# Nanobody substitutions against a HEAT repeat domain-containing protein

The target was a HEAT repeat domain-containing protein from *Flavobacterium crocinum*.

Target sequence: MTNNKARLLVDDPTLIKLIDNLCSYWYINEIEIINANEKNELPRHQYENSIWLLGETIRRCLSEQKRKREVNDLLDKVALVADRKQYGYGRVAFILILSEFGNKKYVDLLRKFLHDDAVQLATLEALRIMKEPSVEREIMALFTSTKKKWIMKECEKYFRMLAKVKRD

Starting nanobody, numbered sequentially along the chain: EVQLQESGGGLVQAGGSLRLSCAASGSSISDAVLGWYRQAPGKQREVVAVILADSIAIYVDSVKGRFTISRDNAKNTVYLQMNSLKPEDTAVYYCNVRRRDPEVRDEWGKGTLVTVSS

The two are predicted to dock like this:
Amino acid sequence: MTNNKARLLVDDPTLIKLIDNLCSYWYINEIEIINANEKNELPRHQYENSIWLLGETIRRCLSEQKRKREVNDLLDKVALVADRKQYGYGRVAFILILSEFGNKKYVDLLRKFLHDDAVQLATLEALRIMKEPSVEREIMALFTSTKKKWIMKECEKYFRMLAKVKRD
Amino acid sequence: EVQLQESGGGLVQAGGSLRLSCAASGSSISDAVLGWYRQAPGKQREVVAVILADSIAIYVDSVKGRFTISRDNAKNTVYLQMNSLKPEDTAVYYCNVRRRDPEVRDEWGKGTLVTVSS
Repeated sequence: MTNNKARLLVDDPTLIKLIDNLCSYWYINEIEIINANEKNELPRHQYENSIWLLGETIRRCLSEQKRKREVNDLLDKVALVADRKQYGYGRVAFILILSEFGNKKYVDLLRKFLHDDAVQLATLEALRIMKEPSVEREIMALFTSTKKKWIMKECEKYFRMLAKVKRD
Repeated sequence: EVQLQESGGGLVQAGGSLRLSCAASGSSISDAVLGWYRQAPGKQREVVAVILADSIAIYVDSVKGRFTISRDNAKNTVYLQMNSLKPEDTAVYYCNVRRRDPEVRDEWGKGTLVTVSS
């Protein structure tokens, strides 16, 4: 009788293989269809949703495994997906994986995403979840310059988090 | 519609202190994000300090520990206490009211001049 743990656990090499095989496949396949059929203005490509769903599946797997914050080959692969701008919104779930299961190694990458419209909100949320104080100046600059209400609100949550951390 | 009037500027020696006030009339600022900005001659306007509706204050690095932003919602007023003033603090200081509604433009005061002599 196999251990019940096997139905909830997919090991890191398998997750890396899924990322490597599926993200580029979804992207390339849809781009080839768009190029063949003349492009029009679309709000979101289907490959973005597929990549997002893969990331959410991985995040749920790691949560059920009760993973602690770490650096490993899986998280480095997750960071590479998050850094692929062509994946657009699909990167949000991968940024959230880094926020929950990554450590400070990934902060410099996330700092870069504060200026990336597709993932800016998720990046702000990620840096707040990580309780990362080193980005305060960049978030202040964003807060004073942005016209987007949802970005302003997330910046305020970050400042409230910092105020609480400093008191403690 | 809100009207903003800054006061408290002037000439002060380095190391000195000034307290700026910005009184609002016409509507309440109690639910707004309030700020102080400054503009030196030939430079772009820059943020100095911001205070949230729940009174969390945020400062730029160059003024941390020297300046304090505060609000008095009953008096519809925002303040900037400036201590340990330096010549590089010389600028026209503006108060700012940012409403939560993104369709409402920020409101700005007319400015008050602060000159810090060496």

All structures and binding outcomes described here were computational predictions, and none was measured experimentally.

## CDR2 and CDR3 at the target helices

The first design combined p.Ile56Tyr and p.Tyr59Phe in the binder's CDR2 and ranked far worse than the start. Ile56 had rested against target Arg160, while Tyr59 only grazed target Met140. The variant could not be placed reliably, and the two effects could not be separated.

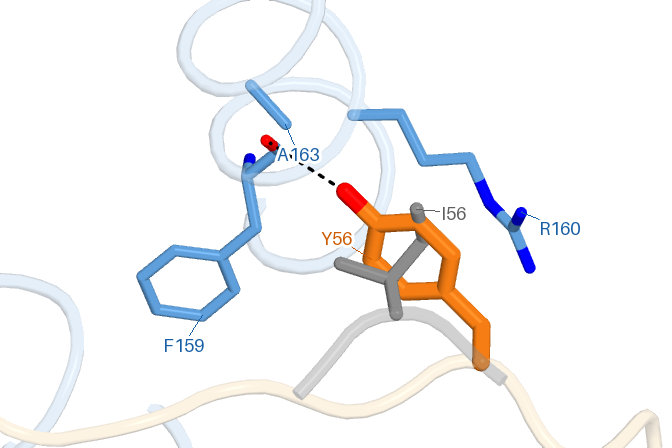
Binder p.Ile56Tyr, with the old side chain in gray, the new one in orange and target Phe159, Arg160 and Ala163 in blue. Only one of the repeated predictions is pictured each time, with dashes for its possible hydrogen bonds; the description keeps to bonds found in a majority of the models.

With p.Arg98Gln in CDR3, the next design also ranked far worse than the start. Arg98 had hydrogen-bonded to the backbone of target Phe143 and Thr144 and lain against Thr144 and Met152. No dependable binding mode remained, probably because the shorter, neutral glutamine could not reproduce those bonds.

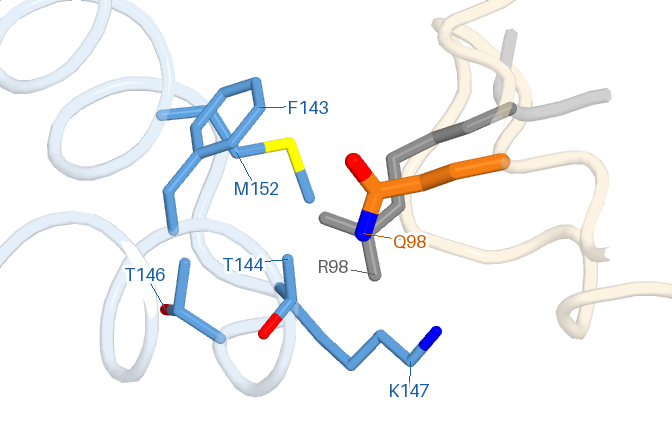
Binder p.Arg98Gln beside target Phe143, Thr144, Thr146, Lys147 and Met152.

Pairing p.Ile58Val in CDR2 with p.Arg100Asn in CDR3 gave a design that ranked better, and both were carried forward. Val58 retained isoleucine's hydrophobic contacts with target Met140 and Phe159. Arg100 had brushed target Lys149 and Met152, whereas Asn100 brushed Lys149 and Lys153. Removing a positive charge near lysines may have helped, but neither substitution was tested alone.

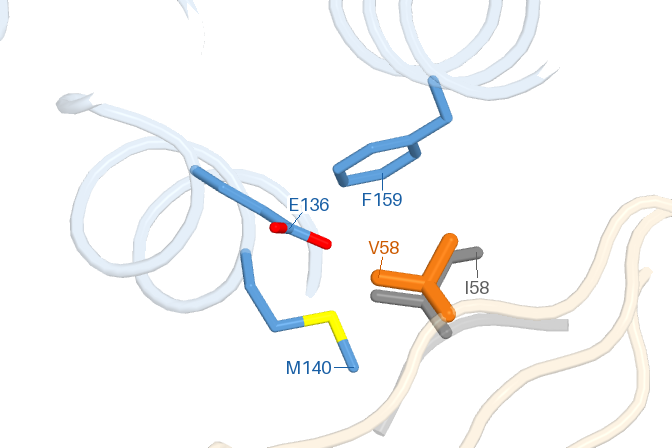
Binder p.Ile58Val with target Glu136, Met140 and Phe159.

A design adding p.Pro102Glu in CDR3 ranked far better and became the best design so far. Pro102 had leaned on target Lys149, yet Glu102 made no lasting target contact. Instead, binder Val33 gained contact with target Met152, and binder Arg98 gained a hydrogen bond to the target's Thr146 backbone while approaching the like-charged Lys147. Releasing proline's backbone constraint may have let the loop settle differently, and a negative charge may have suited this lysine-rich region.

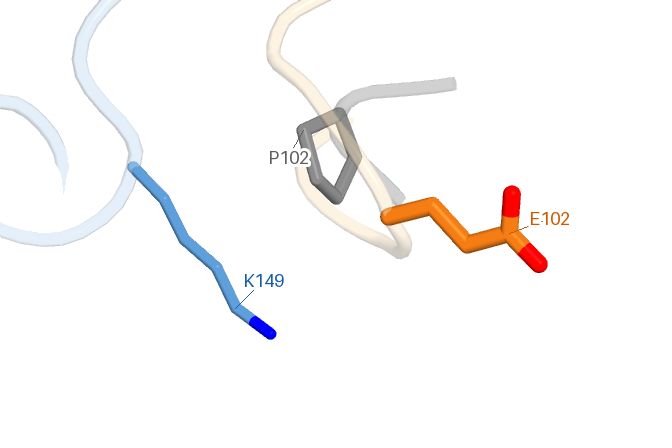
Binder p.Pro102Glu shown with target Lys149.

## CDR1 and CDR2 around target Phe143 and Glu156

The CDR1 substitution p.Val33Ala ranked about level with the best design so far and was not kept. Valine had packed against target Phe143 and Met152, while alanine only skimmed these and Glu156. New contacts may have compensated: binder Leu52, Ile56 and Val104 met target Phe143, Phe159 and Lys149, respectively.

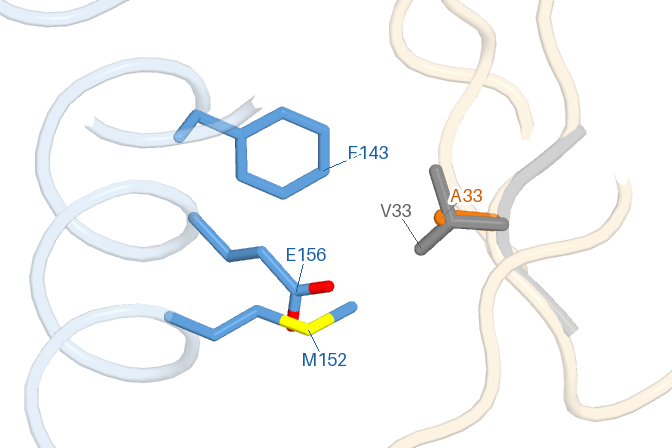
Binder p.Val33Ala with target Phe143, Met152 and Glu156.

Together, p.Leu52Lys and p.Tyr59Gly in CDR2 ranked far worse. Leu52 had lain against target Glu156 and Arg160, and Tyr59 had marginal contact with target Glu136 and Met140. No trustworthy complex emerged for the variant. Lysine might have been repelled by Arg160, or glycine might have loosened the binder's backbone.

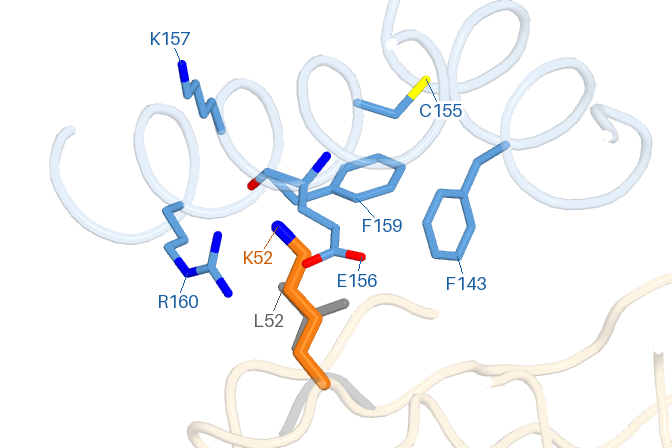
Binder p.Leu52Lys, overlaid on the earlier design's pose, with target Phe143, Cys155, Glu156, Lys157, Phe159 and Arg160.

The design carrying p.Leu52Phe in CDR2 and p.Asp101Ser in CDR3 ranked far worse than the best design so far. Phe52 kept target Glu156 but exchanged Arg160 for Phe143 and Phe159. Ser101 scarcely reached target Lys149, with which Asp101 had formed a backbone hydrogen bond. Binder Val50 also lost contact with target Met140, and binder Asp106 lost its salt bridge to target Lys147. Either substitution could have caused these losses.

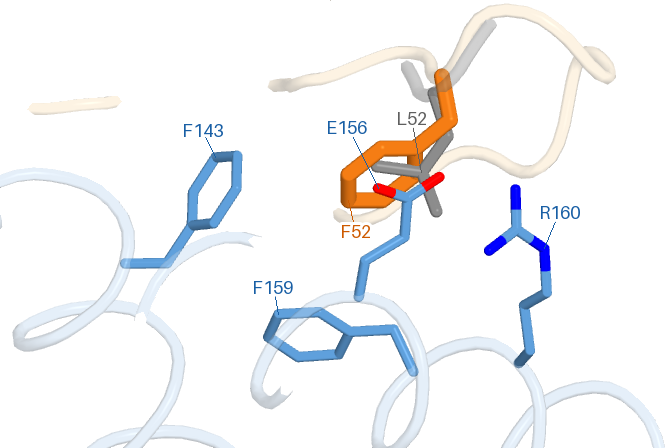
Binder p.Leu52Phe among target Phe143, Glu156, Phe159 and Arg160.

## The regions around target Lys147 and Arg160

Introducing p.Asp106Trp in CDR3 made the design rank far worse. The salt bridge to target Lys147 gave way to packing against Thr144. Binder Arg98 gained packing with target Phe143 but lost it with Thr144, along with its hydrogen bonds to the Thr144 and Thr146 backbone. Besides removing a charge pair, the bulky ring probably displaced the arginine.

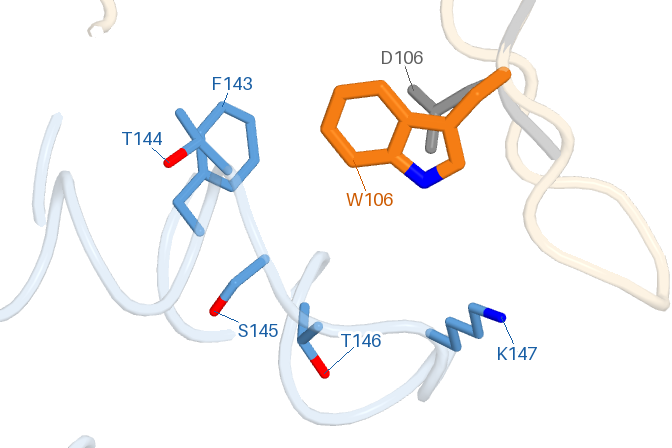
Binder p.Asp106Trp beside target Phe143, Thr144, Ser145, Thr146 and Lys147.

In CDR2, p.Ile56Thr left the ranking essentially unchanged and was not adopted. Ile56 contacted target Ala163 in the best design so far, whereas Thr56 contacted Arg160. The position appeared to tolerate a compact, branched side chain even when it was polar.

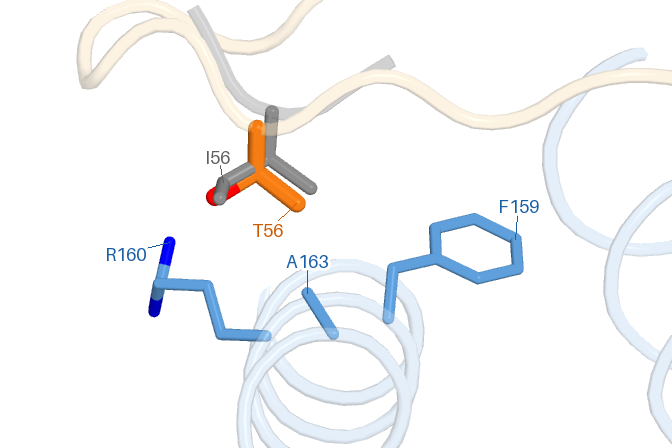
Binder p.Ile56Thr with target Phe159, Arg160 and Ala163.

The combination of p.Asp54Gln in CDR2 and p.Val104Ser in CDR3 ranked far worse. Neutral Gln54 lost aspartate's salt bridge to target Arg160, and Ser104 traded valine's packing against target Lys147 and Met152 for a backbone hydrogen bond with Lys149. Binder Arg99 and Asn100 gained contacts with target Lys149 and Lys153, respectively, but binder Val33 lost target Met152 and binder Arg98 lost its bond to target Thr146. Both the missing charge pair and the reduced hydrophobic packing could have contributed.

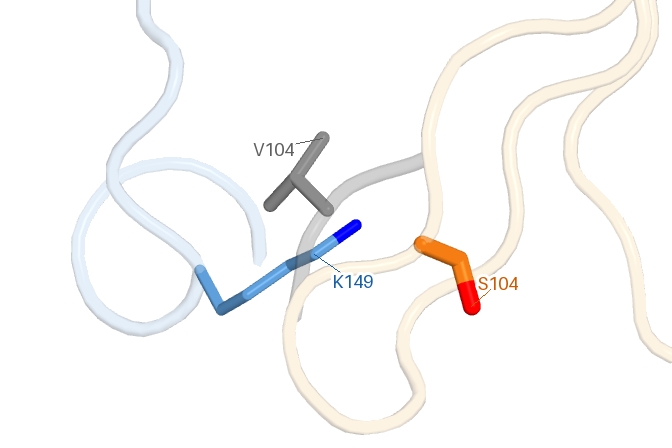
Binder p.Val104Ser near target Lys149, with the old binder overlaid on the new pose.

## The surface spanning target Met140 and Met152

With p.Val58Trp in CDR2 and p.Arg98Ser in CDR3, the design ranked far worse and had no reliable placement. Val58 had sat against target Met140 and Phe159, and Arg98 had bonded to the backbone of target Phe143, Thr144 and Thr146. Given the earlier glutamine result, losing arginine may have been enough, although tryptophan could also have crowded its site.

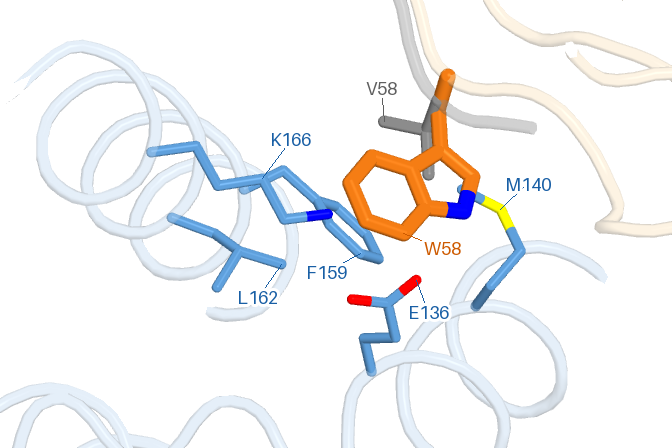
Binder p.Val58Trp with target Glu136, Met140, Phe159, Leu162 and Lys166.

The CDR1 substitution p.Val33Pro made little difference to the ranking, so valine stayed. Proline, also small and nonpolar, preserved the contacts with target Phe143 and Met152. Binder Arg98 gained packing with target Phe143 and was no longer close to Lys147. This perhaps offset the loss of binder Asp106's salt bridge and of binder Asn100's hydrogen bond to the target's Lys149 backbone.

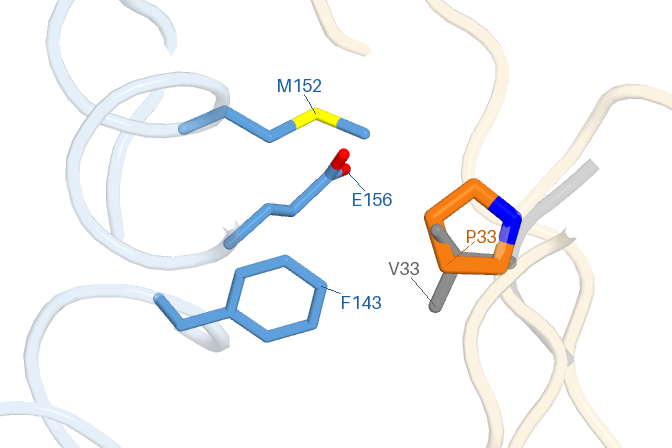
Binder p.Val33Pro beside target Phe143, Met152 and Glu156.

A design joining p.Val33Asn in CDR1 to p.Val104Tyr in CDR3 ranked far worse. Asn33 kept target Phe143 and hydrogen-bonded to Glu156 but lost Met152. Tyr104 kept target Met152 but lost Lys147, and binder Asn100's bond to the target's Lys149 backbone disappeared. Polarity at position 33 or bulk at position 104 may have fitted this largely nonpolar patch poorly.

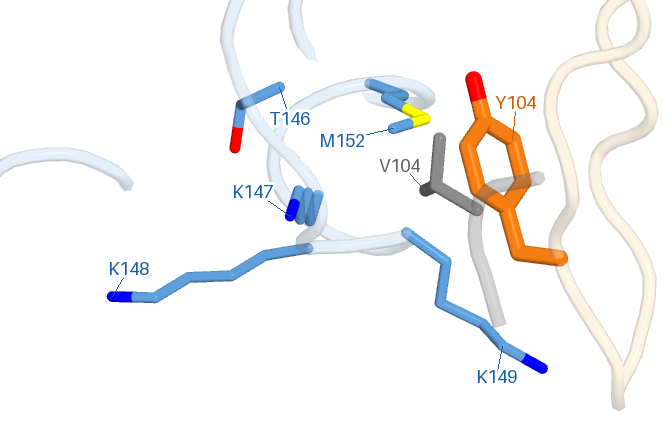
Binder p.Val104Tyr with target Thr146, Lys147, Lys148, Lys149 and Met152.

On its own, p.Tyr59Phe in CDR2 ranked on a par with the best design so far and was not retained. Tyrosine had only grazed target Glu136 and Met140, and phenylalanine grazed Met140, so the hydroxyl seemed dispensable. This pointed to Tyr56 as the likelier problem in the first design, although the backgrounds differed.

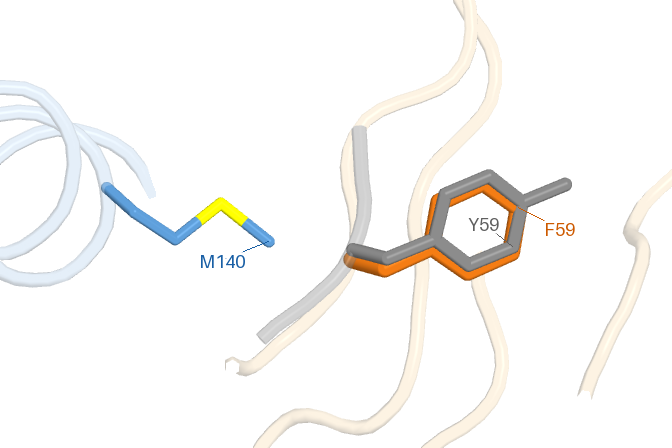
Binder p.Tyr59Phe shown with target Met140.

## Loop contacts at target Arg160 and Lys149

The CDR2 substitution p.Leu52Ile ranked worse. Like phenylalanine, isoleucine contacted target Phe143, Glu156 and Phe159 and gave up Arg160. Binder Asp54 also lost its salt bridge to that arginine. Because leucine and isoleucine are isomers, side-chain shape appeared to matter here beyond hydrophobicity.

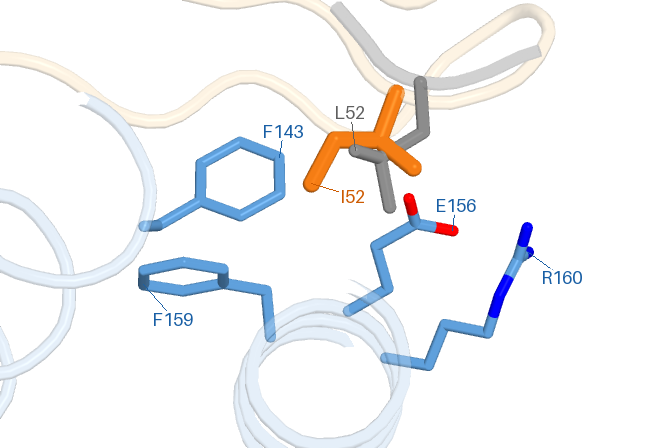
Binder p.Leu52Ile among target Phe143, Glu156, Phe159 and Arg160.

After p.Asp101Glu in CDR3, the design ranked about the same, and aspartate was kept. Both residues made a backbone hydrogen bond with target Lys149, and with the charge also preserved, the extra length apparently mattered little.

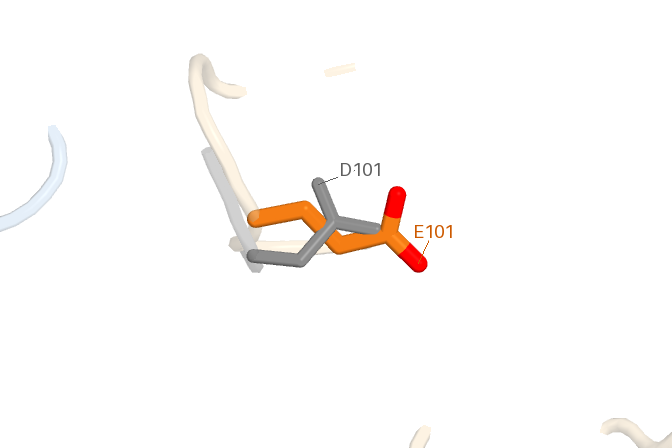
Binder p.Asp101Glu, with no target residue near enough to be drawn.

## The interface as a whole

The best design overall carried p.Ile58Val, p.Arg100Asn and p.Pro102Glu. It ranked far better than the start, and its interface was predicted with moderate confidence.

Final sequence: EVQLQESGGGLVQAGGSLRLSCAASGSSISDAVLGWYRQAPGKQREVVAVILADSIAVYVDSVKGRFTISRDNAKNTVYLQMNSLKPEDTAVYYCNVRRNDEEVRDEWGKGTLVTVSS

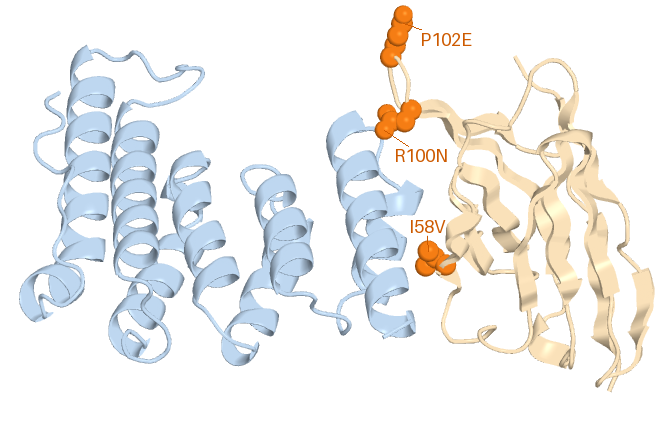
The final complex, with the target in pale blue, the binder in pale orange and the side chains that differ from the start as orange spheres.

The predictions favored arginine at binder position 98, hydrogen-bonded to the backbone of target Phe143, Thr144 and Thr146. Compact nonpolar side chains, binder Val33, Val47, Val50, Val58 and Val104, covered the target surface formed by Met140, Phe143, Met152 and Phe159. Leucine was preferred at binder position 52, against target Glu156 and Arg160.

The favored design also met the target's basic residues with acidic ones: binder Asp54, Asp61 and Asp106 paired with target Arg160, Arg137 and Lys147, respectively. In CDR3, glutamate was preferred to proline at position 102 despite lacking a steady contact, while Asn100 was supported only together with Val58. Binder Ala33, Pro33, Thr56, Phe59 and Glu101 were each tolerated without benefit.

The predictions argued most directly against shortening binder Arg98, replacing Asp106 with tryptophan or changing the branching of Leu52. Large aromatics at positions 52, 56, 58 and 104, and loss of the charge at position 54, also appeared only in designs that ranked far worse, but always alongside another substitution.